# Residue Swaps at a Nanobody Interface: A Worked Example

The target is the dinitrogenase iron-molybdenum cofactor biosynthesis domain-containing protein from Desulfovibrionaceae.

Target sequence: MKIAVAARKKNNTYMVEPVFGRADLFVLVEENGNDRVVIENPYRDDTEAAGRKVAQWLIQEGVTTVLCGDVGAKTRFYLSEGGIFSGIGYDGTVDEALARFAAS

Starting nanobody, numbered sequentially along the chain: QVQLVESGGGLVQVGGSLRLSCVVSGSISSISVMGWYRQAPGKRREMVADIFNPSNIFYAGSVKGRFTISRDNAKKTSYLQMNNVKPEDTGVYYCRLISRKIYWGQGTQVTVSS

Here is the predicted structure of the unmutated complex.
């Protein structure tokens, strides 16, 4: 299981991003649970097909779950086509979101 | 230590063809996406093409049908075949790759003349 959390950095802490497609970065949590990768959103500034490209990128990374405040309908569709579950309504720190998801 | 080296840029006549290459050197983990971006004078840098794998390739609308991106994973190389070039294709072309972070090349100039 590999989780991608849409995020922004605030005061040395990673916070869940309210809007998926314009997130500053993603925190990728590997299947083993011990490794994290923080990577800038490579499509943040793209004008064409940004949601499709982010979704395809996360599919290519082997992501199975996205956590975010909200994910637009078109992007949810692209994610679901690649077998990615979209967890919406998350807020707070990335760690708090991951803990809430694990308890669900 | 990771370097992206573009080659193949230059002067080309309207309607002509040009092939750009980008070779990745240095120690890098797996590369998930290779792409090409371009910037004309006075304009923002724009996506030209991204290749995730042979079945998932994205083109800017302005180049679809004229440009073809490919990648050779063994050689860590991407190619951009530019056919039927137009004056608006003039600009600096940048290779980009996505691995555990985003890497950019230095750029290669393409100039389309009539």

The structures and the binding outcomes described here are all computed, the outcomes being inferred from predicted interfaces; none has been measured.

## Round 1: isoleucine 98 to methionine

The swap is isoleucine 98 to methionine in CDR3 of the nanobody, and predicted affinity is far lower than for the template, which at this point is the starting nanobody. In the template, Ile98 rests against the target's Pro42 and Trp57, a hydrophobic contact. With Met98, the model no longer settles on a reliable placement, so there are no new contacts to read. Both side chains are hydrophobic, so a loss of greasy character is not the likely problem; the longer, more flexible shape of methionine may suit this spot less well. The template keeps Ile98.

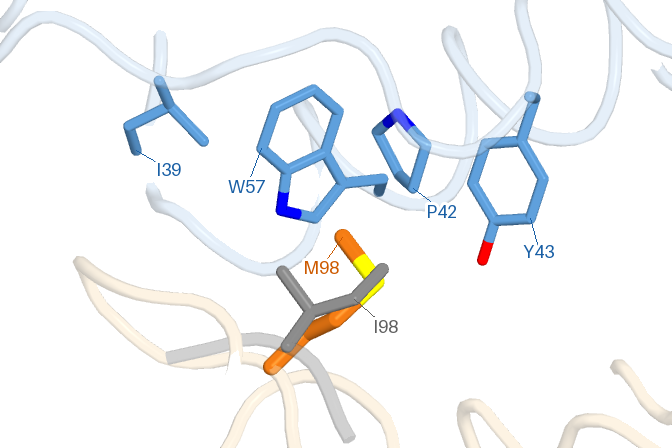
Isoleucine 98 to methionine, with target residues Ile39, Pro42, Tyr43 and Trp57; the old side chain is gray, the new one orange and the target blue. In every panel, a dashed line is a polar contact in that particular model; only those that persist from model to model count as bonds in the text.

## Round 2: asparagine 56 to tyrosine

Asparagine 56, in CDR2, becomes tyrosine, and predicted affinity is higher. Asn56 lies against the target's Gln56 and does little else. Tyr56 keeps that contact and adds a hydrogen bond to the target's Arg52. A plausible reason for the gain is that tyrosine offers both a broad aromatic surface and a polar hydroxyl, where asparagine is small. Tyr56 joins the template for the rounds that follow.

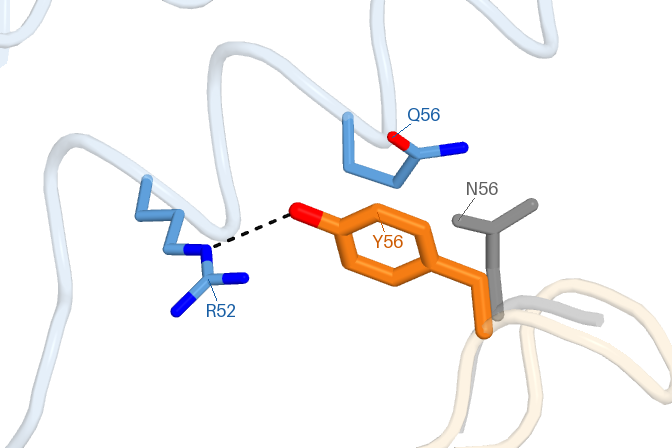
Asparagine 56 to tyrosine, with target residues Arg52 and Gln56.

## Round 3: serine 32 to aspartate

Here serine 32 in CDR1 is exchanged for aspartate; predicted affinity is far lower. In the template, the backbone of Ser32 hydrogen-bonds to the target's Gln60, and the residue also forms a hydrogen bond to the target's Glu61. With Asp32 the model finds no dependable arrangement. The likely cause is charge: aspartate puts a negative group beside Glu61, which is also negative, whereas serine is neutral. Ser32 stays.

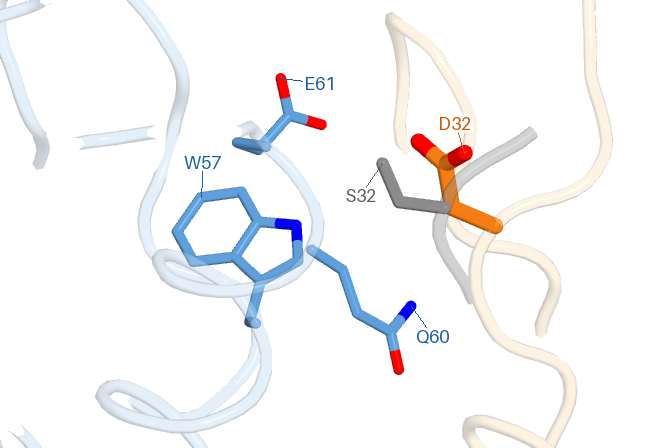
Serine 32 to aspartate, with target residues Trp57, Gln60 and Glu61.

## Round 4: asparagine 53 to glutamine

With asparagine 53 of CDR2 swapped for glutamine, predicted affinity is lower. The two side chains carry the same amide group, but glutamine's is longer by one carbon. Asn53 makes a hydrogen bond to the target's Gln60. In the variant, a bond to Gln60 is still present, but it comes from the backbone of Gln53 and not its side chain. The extra length probably moves the amide away from a partner that asparagine reaches well. The template is unchanged.

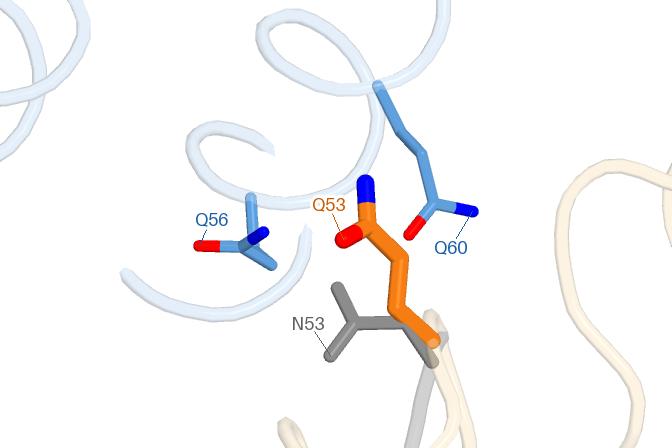
Asparagine 53 to glutamine, with target residues Gln56 and Gln60.

## Round 5: serine 32 to aspartate, with tyrosine 56 to phenylalanine

This round pairs serine 32 to aspartate with tyrosine 56 to phenylalanine, and predicted affinity is far lower. The template's Ser32 bonds to Gln60 and Glu61 of the target, while its Tyr56 bonds to Arg52 and lies against Gln56. Neither new residue has a trustworthy position in the model. The aspartate alone gave a result just as poor in round 3, so it is enough to account for this one. What phenylalanine does at position 56, where it would lack the hydroxyl, cannot be told from the pair. Both template residues remain.

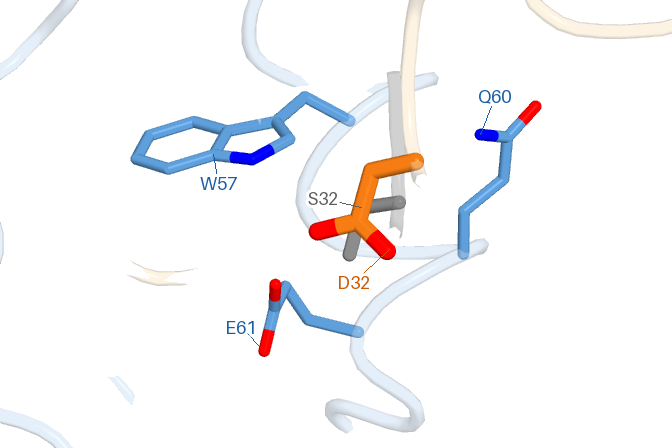
Serine 32 to aspartate, with target residues Trp57, Gln60 and Glu61.

## Round 6: lysine 101 to leucine

Lysine 101 to leucine, in CDR3, leaves predicted affinity lower. Lys101 sits at the margin of the interface, making only a slight contact with the target's Ile39, and Leu101 makes no lasting contact at all. So small a change in contacts does not really explain the drop. Placing a hydrophobic leucine near a hydrophobic isoleucine is, at any rate, no guarantee that the two will meet. Lys101 is retained.

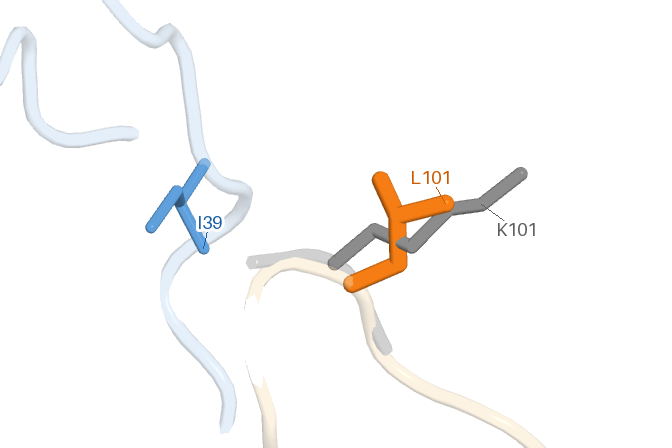
Lysine 101 to leucine, with target residue Ile39.

## Round 7: isoleucine 102 to tyrosine

The swap is isoleucine 102 to tyrosine, near the end of CDR3, and predicted affinity is lower. Ile102 lies against the target's Glu40 and Pro42. Tyr102 still covers Pro42 and now hydrogen-bonds to Glu40, which looks like a gain in isolation. Contacts elsewhere shift, however. The nanobody's Ser32 exchanges its hydrogen bond to Glu61 for one to Gln60, and its Asp50 gains a salt bridge with the target's Lys53 while losing its contacts with Tyr43. One reading is that the bulkier tyrosine disturbs the fit around it, and that the new polar contacts do not repay the cost. The template keeps Ile102.

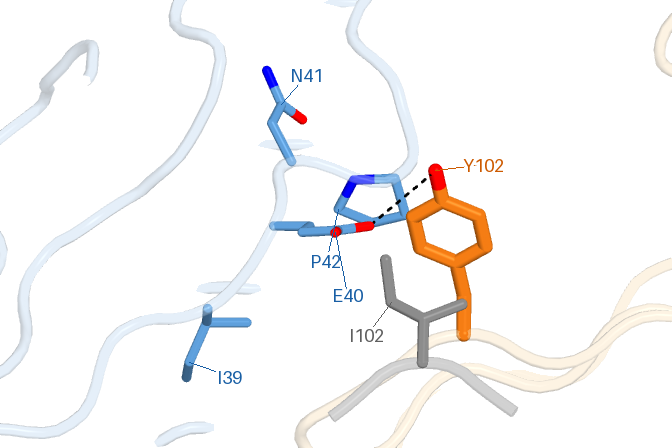
Isoleucine 102 to tyrosine, with target residues Ile39, Glu40, Asn41 and Pro42.

## Round 8: arginine 96 to threonine

Arginine 96 in CDR3 gives way to threonine, and predicted affinity is far lower. The side chain of Arg96 hydrogen-bonds to the backbone of the target's Pro42 and also lies against that residue. No reliable pose emerges with Thr96. Threonine is much shorter and carries no charge, so it probably cannot span the same distance or replace both contacts. Arg96 stays in the template.

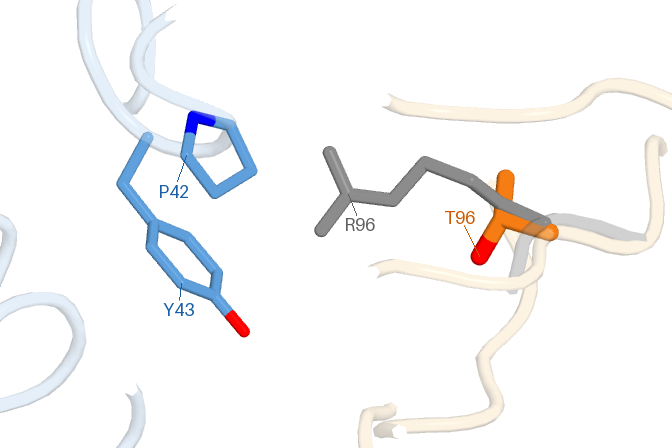
Arginine 96 to threonine, laid onto the earlier design's pose, with target residues Pro42 and Tyr43.

## Round 9: tyrosine 56 to lysine

Tyrosine 56 to lysine makes predicted affinity far lower. Tyr56 hydrogen-bonds to the target's Arg52 and rests on its Gln56. Lys56 keeps the contact with Gln56 but loses the bond to Arg52, forming one to the target's Tyr78 instead. Lysine and arginine are both positively charged, so repulsion between them is a likely contributor. Tyr56 is kept.

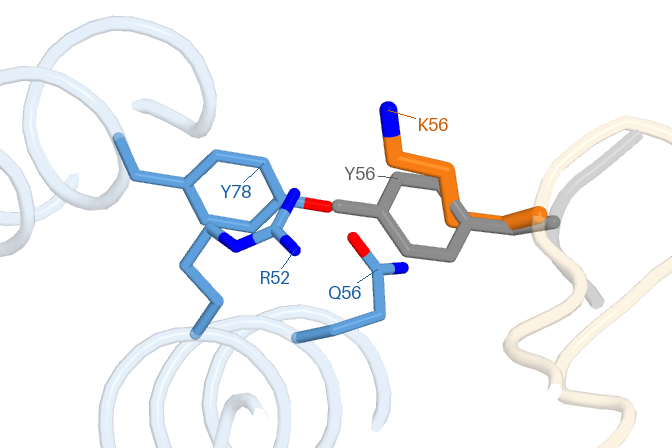
Tyrosine 56 to lysine, with target residues Arg52, Gln56 and Tyr78.

## Round 10: phenylalanine 58 to tyrosine

Phenylalanine 58, at the end of CDR2, is replaced by tyrosine, and predicted affinity is essentially unchanged. Phe58 lies across the target's Arg52 and Lys53. Tyr58 stays on Lys53, gives up Arg52, and picks up Glu48 and Ala49, with a hydrogen bond to Glu48. The losses and gains seem to cancel: the aromatic ring is preserved, and the added hydroxyl finds a partner without improving the total. With no advantage to carry forward, the template retains Phe58.

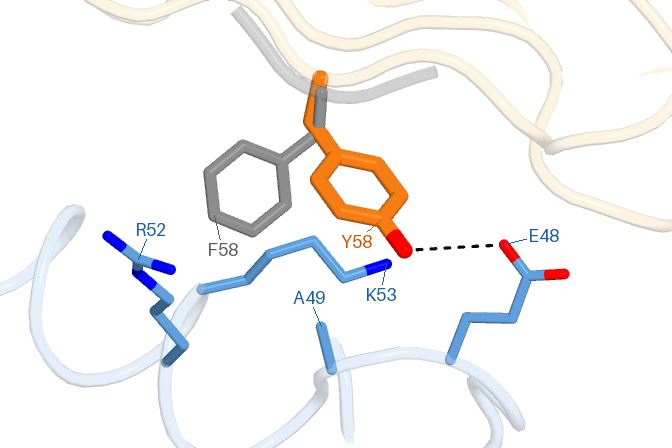
Phenylalanine 58 to tyrosine, with target residues Glu48, Ala49, Arg52 and Lys53.

## Round 11: tyrosine 56 to aspartate, with isoleucine 98 to valine

Two swaps come together, tyrosine 56 to aspartate and isoleucine 98 to valine; predicted affinity is far lower. The template's Tyr56 bonds to Arg52 and covers Gln56, while its Ile98 sits among the target's Pro42, Tyr43 and Trp57. Neither replacement is placed with any confidence. Aspartate has a charge opposite to that of Arg52 but lacks tyrosine's aromatic surface, and valine is slightly smaller than isoleucine. Either change could be responsible, and nothing here separates them. Both template residues stay.

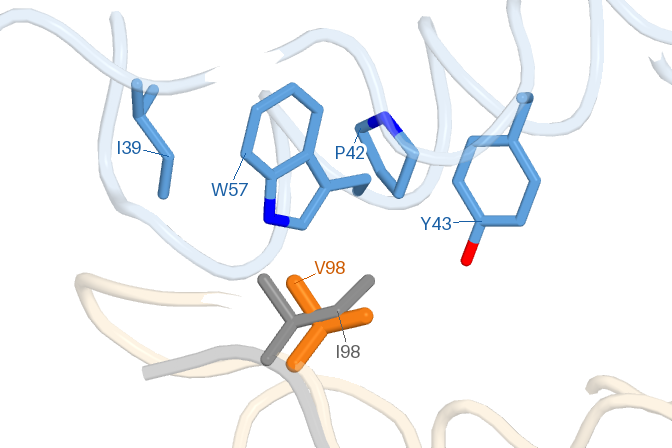
Isoleucine 98 to valine, with target residues Ile39, Pro42, Tyr43 and Trp57.

## Round 12: isoleucine 102 to leucine

Isoleucine 102 to leucine gives a higher predicted affinity. The residue touches the target's Glu40 and Pro42 both before and after the swap, so the listed contacts do not explain the improvement. The two side chains have the same size and hydrophobicity and differ only in where they branch, which suggests a subtle difference in fit. Leu102 enters the template.

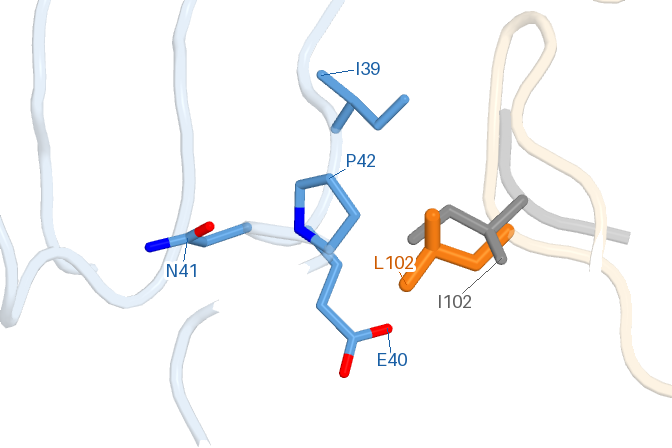
Isoleucine 102 to leucine, with target residues Ile39, Glu40, Asn41 and Pro42.

## Round 13: phenylalanine 52 to arginine

In CDR2, phenylalanine 52 changes to arginine, and predicted affinity is far lower. Phe52 is in the thick of the interface, in contact with the target's Tyr43, Lys53, Gln56, Trp57 and Gln60. Arg52 of the nanobody has no dependable placement. The swap removes an aromatic ring from a largely buried contact and brings a positive charge close to Lys53, and either effect would be expected to hurt. Phe52 remains.

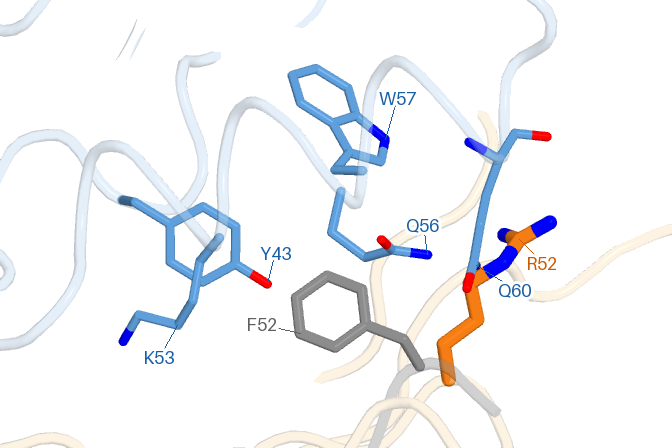
Phenylalanine 52 to arginine, laid onto the earlier design's pose, with target residues Tyr43, Lys53, Gln56, Trp57 and Gln60.

## Round 14: serine 30 to histidine, with arginine 100 to asparagine

Serine 30 to histidine, in CDR1, is combined with arginine 100 to asparagine, in CDR3, and predicted affinity is higher. Ser30 has no lasting contact with the target, whereas His30 lies against Glu61 and hydrogen-bonds to it. At the other site, Arg100 gives up a salt bridge with the target's Asp35, and Asn100 only grazes Val37, Val38 and Ile39. The new contact at position 30 is a reasonable candidate for the gain, but the swaps were not separated, so their shares are unknown. Both enter the template.

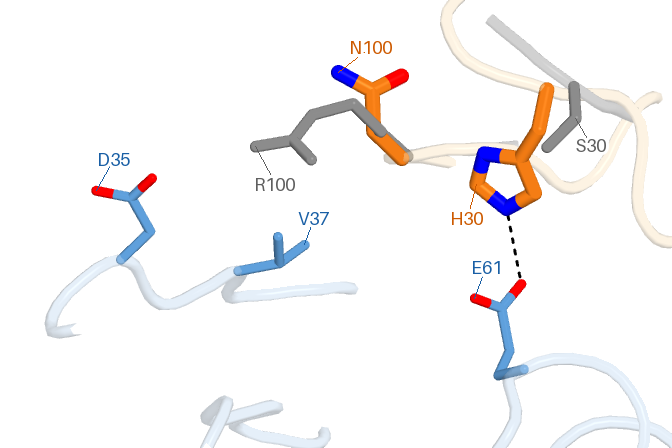
Serine 30 to histidine and arginine 100 to asparagine, with target residues Asp35, Val37 and Glu61.

## Round 15: phenylalanine 52 to methionine, with isoleucine 98 to phenylalanine

This pair is phenylalanine 52 to methionine and isoleucine 98 to phenylalanine, and predicted affinity is far lower. In the template, Phe52 spans Tyr43, Lys53, Gln56, Trp57 and Gln60 of the target, and Ile98 nestles against Pro42, Tyr43 and Trp57. The model cannot place either replacement reliably. All the side chains involved are hydrophobic, so shape is a likelier issue than polarity, though which swap does the damage is unresolved. The template stands.

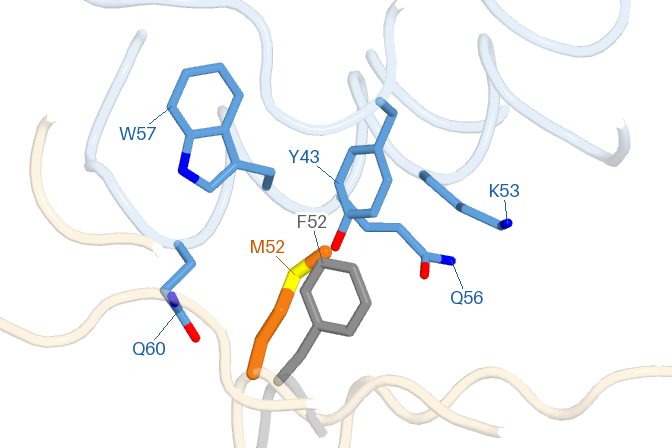
Phenylalanine 52 to methionine, with target residues Tyr43, Lys53, Gln56, Trp57 and Gln60.

## Round 16: serine 32 to glycine, with phenylalanine 58 to proline

Serine 32 to glycine joins phenylalanine 58 to proline, and predicted affinity is lower. Gly32 loses the hydrogen bonds to Gln60 and Glu61, leaving only faint contact with them. Pro58 still touches Lys53 but no longer Ala49 or Arg52. Nearby, the nanobody's Asn53 moves its hydrogen bond from Gln60 to Gln56, and its Arg96 gains a bond to Tyr43 but leaves its packing on Pro42. Both swaps remove contacts, which fits the decline, but the effect of each alone is not known. The template is unchanged.

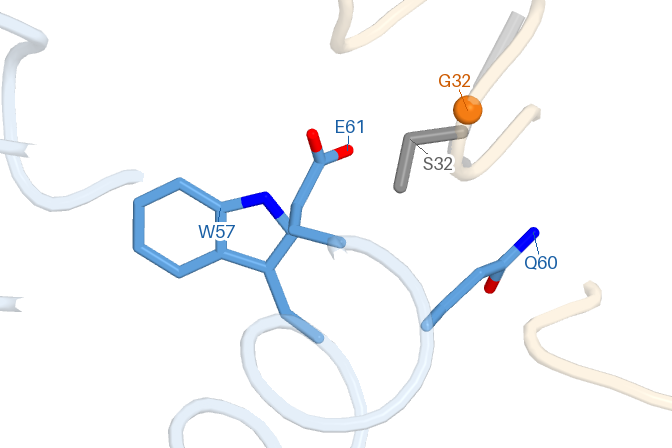
Serine 32 to glycine, with target residues Trp57, Gln60 and Glu61.

## The best design

The overall best is the template set in round 14. It carries His30, Tyr56, Asn100 and Leu102, and its predicted affinity is far higher than that of the starting nanobody.

Best design: QVQLVESGGGLVQVGGSLRLSCVVSGSISHISVMGWYRQAPGKRREMVADIFNPSYIFYAGSVKGRFTISRDNAKKTSYLQMNNVKPEDTGVYYCRLISNKLYWGQGTQVTVSS

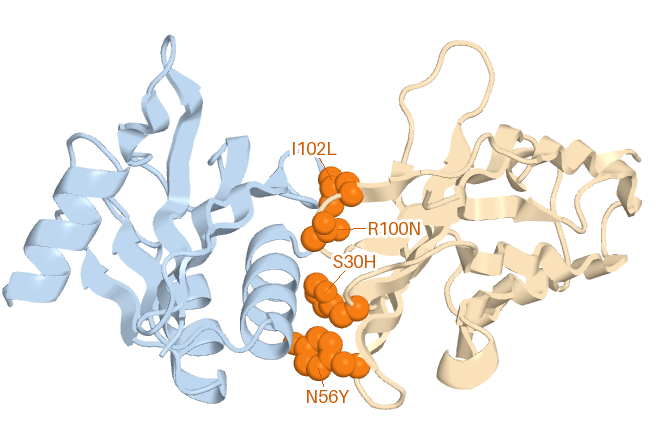
The whole final complex, with the target pale blue, the nanobody pale orange and the side chains that differ from the start shown as orange spheres.

## What this target wants from a binder

The predictions favor a hydrophobic core set against the target's Pro42, Tyr43 and Trp57. Phenylalanine at 52 and isoleucine at 98 supply it. Arginine at 52 and methionine at 98 were each far worse alone; the other replacements at these positions also failed, but only in pairs. At 102 a compact hydrophobic residue is preferred, with leucine ahead of isoleucine and isoleucine ahead of tyrosine.

Around this core, polar side chains need the right length and charge. Arginine at 96 reaches the backbone of Pro42, and threonine does not replace it. Asparagine at 53 is favored over glutamine for meeting Gln60. Serine suits 32, where aspartate next to Glu61 is strongly disfavored; glycine there was part of a weaker pair.

Beside Arg52, tyrosine at 56 is favored over asparagine and, by a wide margin, over lysine. An aromatic residue serves at 58, where phenylalanine and tyrosine are predicted to be equivalent. Histidine at 30 with asparagine at 100 helps as a pair, with the credit undivided. Lysine at 101 is preferred to leucine for reasons the contacts leave unclear.

The main things to avoid are negative charge near Glu61, positive charge near Arg52 and Lys53, and changes of shape in the hydrophobic core, even when the replacement is equally greasy.